The target is a DUF6894 domain-containing protein from Microvirga, possibly a single domain of it.

Target sequence: MPRFYFDVRDGAKFMPDDAGVELDSLEAAQRVAAEAAAEAAAKIGQDCLLQDDAQDVRVEVRNEHRQRVLTVTVSLEIHRVEPPPCA

Starting nanobody (VHH), numbered sequentially along the chain: EVQLQASGGGLVQAGGSLRLSCAASGSISSGYIMAWYRQSPGKERELVAKSFYGSTKYADSVKGRFTISNDAAKNTVDLQMNSLKPEDTAVYYCNAHNRFLSMLGLSDGNVWGQGTQVTVSS

All structures and binding outcomes here are computer predictions, not measurements.

## Trial 1: positions 100 and 106

F100S+L106D scores below the starting design, which serves as the first reference. The mutations replace two hydrophobic CDR3 side chains with a small polar one and an acidic one. Neither design has a reliable placement on the target, so contacts cannot explain the drop.

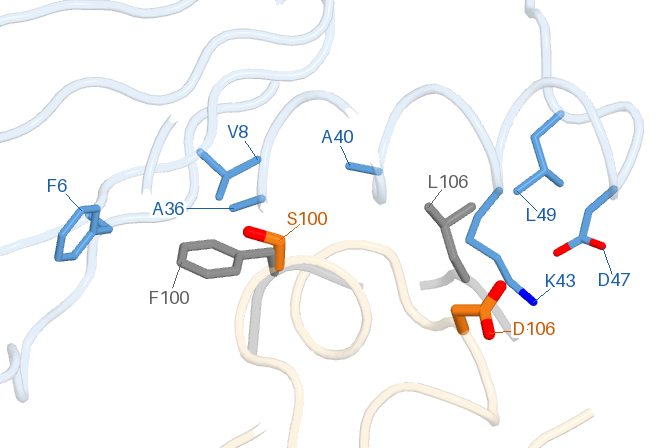
F100S+L106D near target Phe6, Val8, Ala36 and Lys43, with old side chains in gray, new ones in orange and target residues in blue. Throughout, dashed lines are the polar contacts of just the one model drawn; some don't hold up in repeat predictions, and the text doesn't count them.

## Trial 2: positions 53 and 107

With Y53K+S107D, computed binding goes down. A lysine replaces an aromatic ring in CDR2, and CDR3 gains a negative charge. The binding mode remains uncertain, and the reference is unchanged.

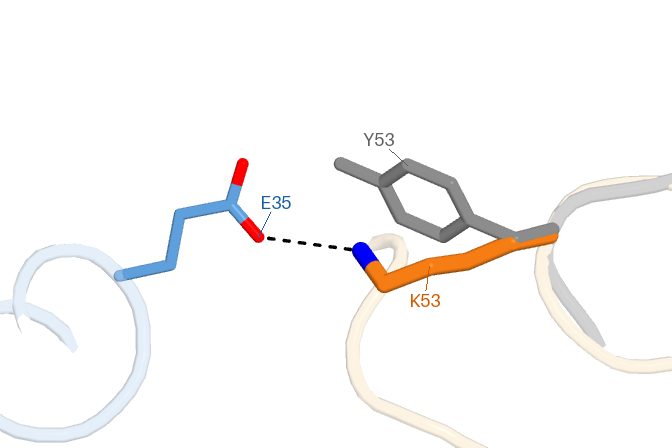
Y53K near target Glu35, with the old binder laid onto the new pose.

## Trial 3: positions 57 and 99

K57S+R99P is less likely to bind, by the model, and is dropped. It removes positive charges from CDR2 and CDR3, and the proline restricts the CDR3 backbone. Either effect could matter, but there is no dependable pose to check.

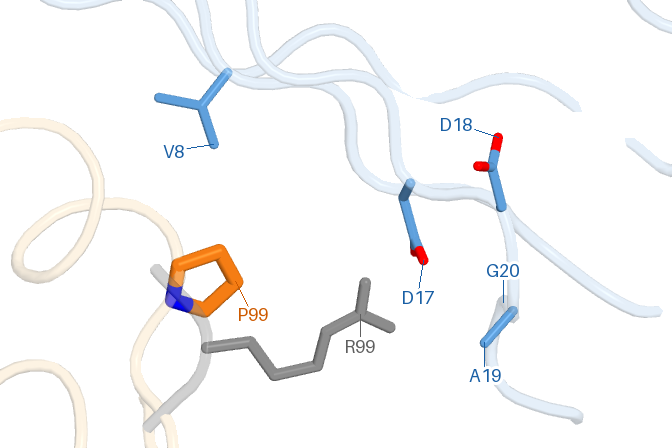
R99P near target Val8, Asp17 and Asp18.

## Trial 4: positions 53 and 103

Predicted affinity is lower for Y53Q+M103V. The CDR2 tyrosine becomes a polar amide, and the flexible CDR3 methionine becomes a shorter, branched valine. The model again finds no convincing placement, and the starting design remains the reference.

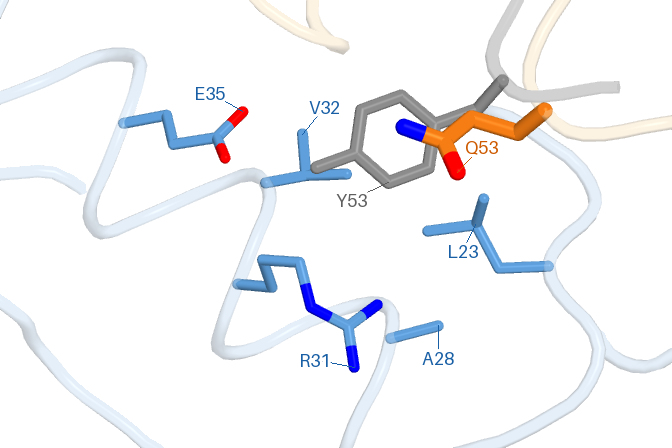
Y53Q near target Leu23, Val32 and Glu35.

## Trial 5: positions 55 and 107

S55E+S107G scores about level with the reference and is not kept. Adding an acid to CDR2 while removing a CDR3 side chain leaves the pose unresolved.

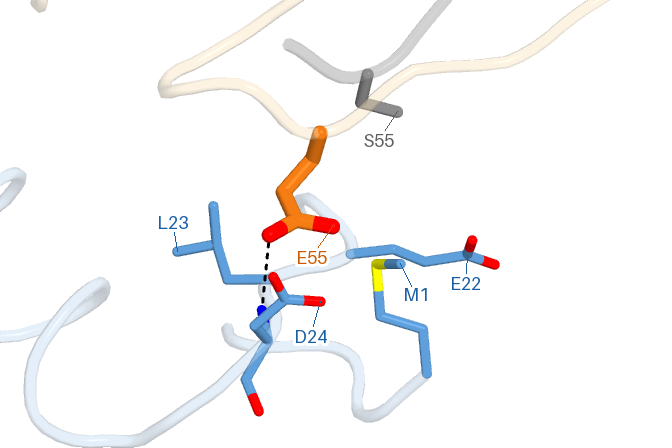
S55E near target Met1, Glu22 and Leu23.

## Trial 6: position 107

S107R leaves computed binding essentially unchanged. A long, positively charged side chain at this CDR3 position does not settle the nanobody on the target, and the serine stays.

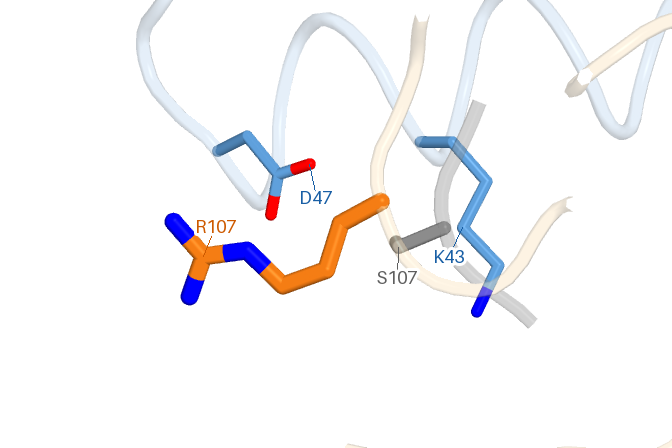
S107R near target Lys43 and Asp47.

## Trial 7: positions 30 and 107

S30T+S107G is about as likely to bind as the reference, by the model, and is set aside. Threonine adds only a methyl group to CDR1, and the pose is still uncertain. Neither glycine nor arginine at binder position 107 has come with a clear change.

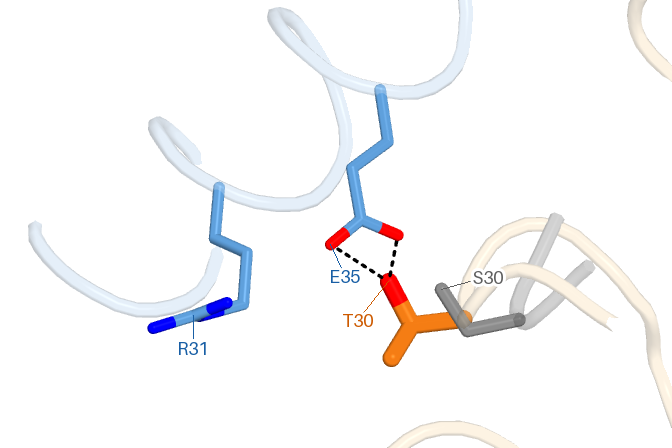
S30T near target Arg31 and Glu35.

## Trial 8: position 31

G31L scores far above the starting design and becomes the reference. The CDR1 glycine has no side chain to offer, whereas leucine lies against target Val32, Glu35, Ala36 and Glu39 in a pose that is now well defined.

These target residues line one face of a helix. The small alanine leaves room, and the valine and the methylene groups of the glutamates supply nonpolar surface. Leucine probably fills this space and anchors the nanobody. As the only mutation, it accounts for the gain.

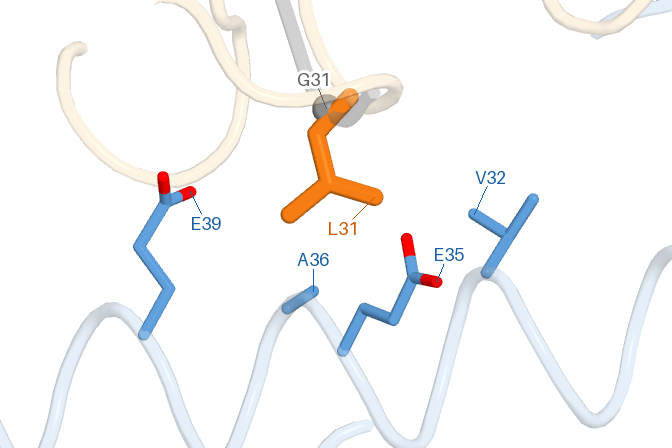
G31L with target Val32, Glu35, Ala36 and Glu39.

## Trial 9: positions 53 and 100

Computed binding goes down sharply with Y53K+F100L, which is not carried forward. In the reference, binder Tyr53 rests on target Leu23 and Val32 and hydrogen-bonds to Glu35. Binder Phe100 spans target Phe6 and Val8 on a strand and Val32 and Ala36 on the helix.

With both rings gone, the model can no longer place the nanobody reliably. Lysine could in principle pair with the target's Glu35, and leucine is still hydrophobic, but neither offers a broad, flat packing surface. Their separate effects are unknown.

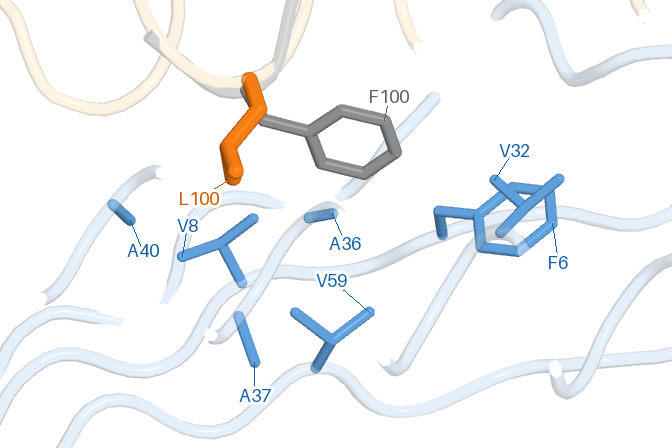
F100L near target Phe6, Val8, Val32 and Ala36.

## Trial 10: positions 31 and 53

L31H+Y53V scores below the reference and is dropped. Binder His31 keeps contact with target Glu35 and Ala36 and hydrogen-bonds to Glu39, but loses Val32. Binder Val53 reaches only target Leu23, giving up Val32 and the hydrogen bond to Glu35.

Elsewhere, binder Tyr32 gains packing and a hydrogen bond with target Glu39, and binder Leu101 meets target Ala40. Binder Ser29 loses its bond to target Glu39, while binder Arg99 loses packing on target Asp17 and a bond to the Phe6 backbone. The new contacts apparently do not make up for these losses and the reduced cover over target Val32.

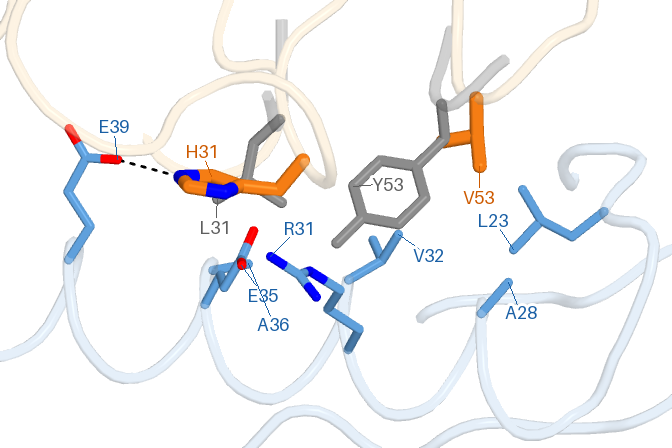
L31H+Y53V with target Leu23, Val32, Glu35 and Glu39.

## Trial 11: positions 55 and 99

Predicted affinity is higher for S55V+R99M, and both mutations enter the reference. In CDR2, Ser55 only grazes target Met1 and Glu22, whereas Val55 packs against the hydrophobic Met1 and Leu23. In CDR3, Met99 stays against target Asp17 but lacks the arginine's salt bridge to it and its hydrogen bond to the target's Phe6 backbone.

Binder Leu106 also loses contact with target Ala40, and binder Asp108 loses a salt bridge with target Lys43. The added nonpolar packing may outweigh these losses, since exposed charge pairs compete with water and often contribute little. Neither mutation is tested alone, so the gain belongs to the pair.

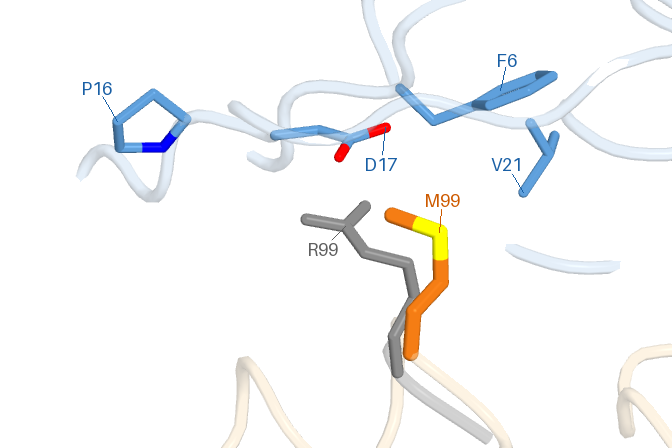
R99M with target Phe6, Pro16, Asp17 and Val21.

## Trial 12: positions 53 and 104

Y53S+L104I is much less likely to bind, by the model, and the reference stands. Binder Tyr53 at this stage covers target Leu23, Arg31 and Val32 and hydrogen-bonds to Glu35. Serine loses that bond and only brushes Leu23 and Val32. In CDR3, Ile104 keeps the leucine's contacts with target Met15 and Ala40 and adds Val8.

Binder Val55 gains contact with target Glu22, but binder Leu31 and Phe100 separate from target Val32 and Val8, respectively. Removing the tyrosine ring plausibly loosens the hydrophobic core, although the isoleucine may share the blame.

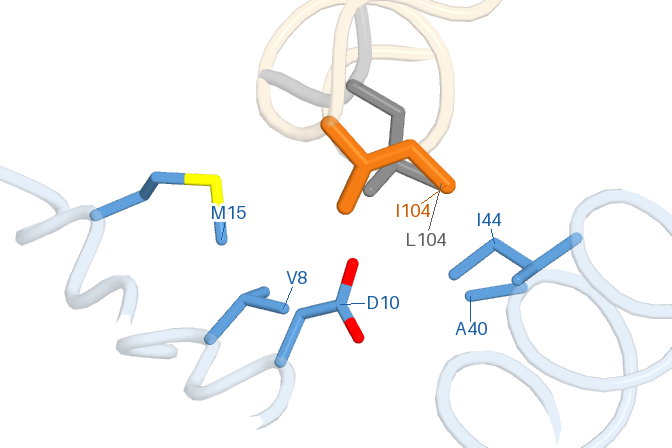
L104I with target Val8, Met15, Ala40 and Ile44.

## Trial 13: positions 31 and 104

L31Q+L104I scores far below the reference and is discarded. Binder Gln31 still lies against target Glu35, Ala36 and Glu39, but trades the leucine's packing on Val32 for a hydrogen bond to that residue's backbone. Binder Ile104 touches target Met15 and Ala40, just as leucine does.

Such similar contacts do not readily explain so large a drop. Burying a polar amide in a nonpolar site may be costly. However, both trials containing L104I fall steeply, so its branching close to the backbone may also suit CDR3 poorly.

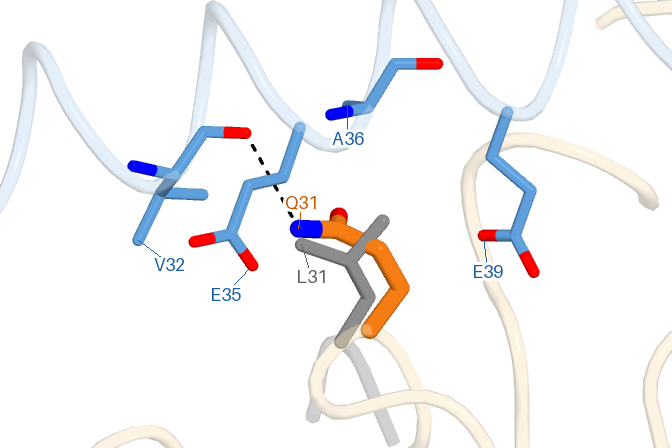
L31Q with target Val32, Glu35, Ala36 and Glu39.

## Trial 14: positions 53 and 55

With Y53W+V55K, predicted affinity is much lower, and neither mutation is kept. The reference has binder Tyr53 against target Leu23, Arg31, Val32 and Glu35, and binder Val55 against target Met1 and Leu23. The variant has no trustworthy pose.

Tryptophan is aromatic but bulkier and lacks the tyrosine hydroxyl, while lysine brings a charge to a nonpolar contact. Either change could disrupt the fit of CDR2.

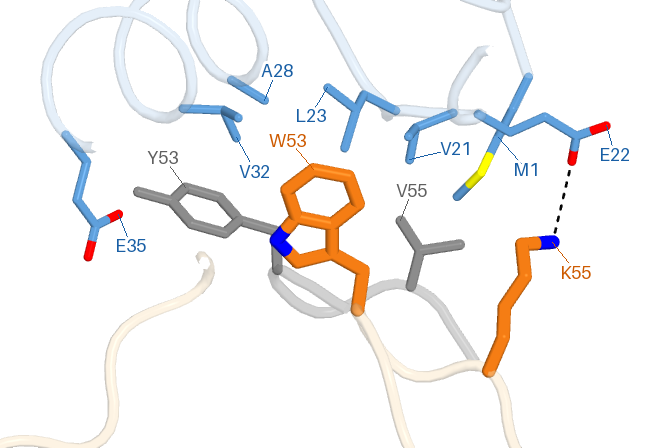
Y53W+V55K near target Met1, Leu23, Val32 and Glu35.

## Trial 15: positions 30 and 100

S30R+F100M sends computed binding down steeply, leaving the reference in place. Binder Ser30 makes only slight contact with target Glu35, whereas Arg30 packs against it and forms a salt bridge. Binder Met100 retains target Val8 and Ala36 but misses Phe6 and Val32, both of which phenylalanine reaches. Binder Leu31 also loses target Val32.

A likely reading is that the slender methionine cannot fill the space between strand and helix, and the salt bridge does not compensate. An adverse effect of the arginine itself cannot be excluded.

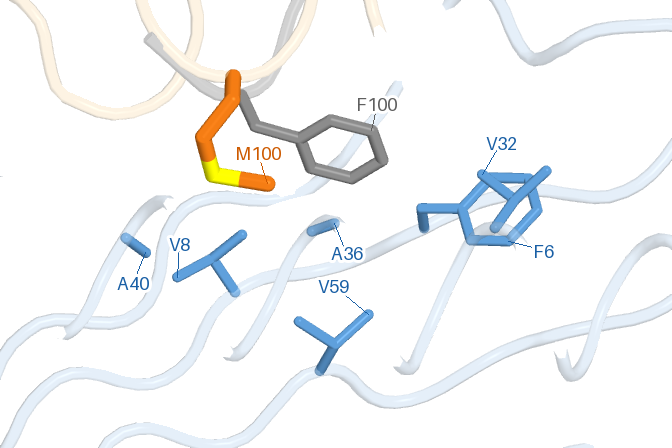
F100M with target Phe6, Val8, Val32 and Ala36.

## Trial 16: positions 29 and 106

S29N+L106D scores above the reference and replaces it. In CDR1, Asn29 preserves the serine's hydrogen bond to target Glu39. In CDR3, Asp106 lies against target Lys43 as leucine does and adds a salt bridge. Binder Tyr53 loses its contact with target Arg31.

Matching the lysine's charge is the most apparent explanation, though the asparagine may contribute. L106D also appears in the lower-scoring variant of trial 1, but there it accompanies the loss of binder Phe100 in a design with no settled pose.

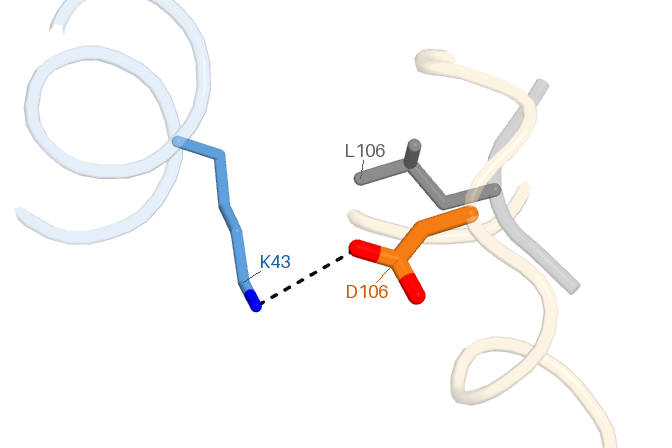
L106D with target Lys43.

## Trial 17: position 31

L31Y is far less likely to bind, by the model, and is not retained. The leucine's fit against target Val32, Glu35, Ala36 and Glu39 gives way to an uncertain pose. This single mutation suggests that the site has a size or shape limit, with tyrosine probably too long and rigid for it.

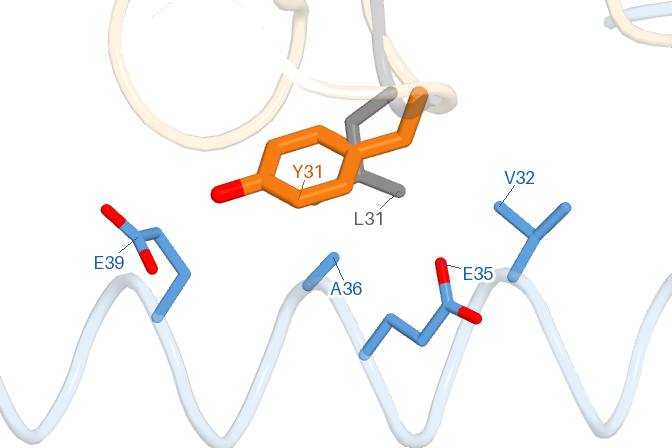
L31Y near target Val32, Glu35, Ala36 and Glu39.

## Final design and target preferences

The best design is the reference from trial 16, carrying S29N+G31L+S55V+R99M+L106D. It scores far above the start and has a confidently modelled interface.

Final sequence: EVQLQASGGGLVQAGGSLRLSCAASGSINSLYIMAWYRQSPGKERELVAKSFYGVTKYADSVKGRFTISNDAAKNTVDLQMNSLKPEDTAVYYCNAHNMFLSMLGDSDGNVWGQGTQVTVSS

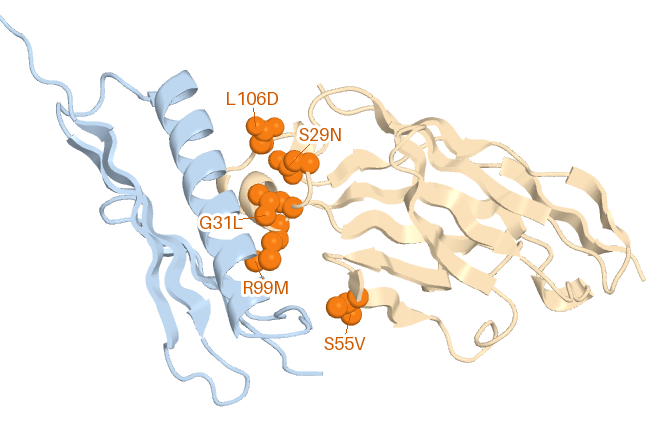
The final complex, with the target in pale blue, the binder in pale orange and side chains that differ from the start as orange spheres.

The predictions favor a hydrophobic core built around target Val32. Binder position 31 has the clearest requirement, a medium-sized aliphatic side chain, with leucine far ahead of glycine and tyrosine. The core also includes binder Phe100, bridging the target's strand and helix, and binder Tyr53, which combines packing on target Leu23 and Val32 with a hydrogen bond to Glu35. Every variant replacing either ring scores lower, though always with a second mutation present. Binder Phe52, never varied, covers target Val21, Leu23 and Val32.

Nonpolar side chains extend this core in the favored design. Binder Val55 meets target Met1 and Leu23, binder Met99 and Met103 lie against target Asp17, and Met103 also reaches target Val8 and Met15. Binder Leu104 contacts target Ala40, Lys43 and Ile44.

Around the core, the model favors polar partners for the target's charges. Binder Asn29 and Asn98 hydrogen-bond to target Glu39, and binder Ser30 to target Glu35. Binder Lys57 pairs with target Glu22, and binder Asp106 with target Lys43.

The predictions argue against bulky or polar residues at binder position 31, against replacing Tyr53 or Phe100 and, less certainly, against isoleucine at 104. Above all, they disfavor giving up packing on target Val32 in exchange for a new hydrogen bond or salt bridge.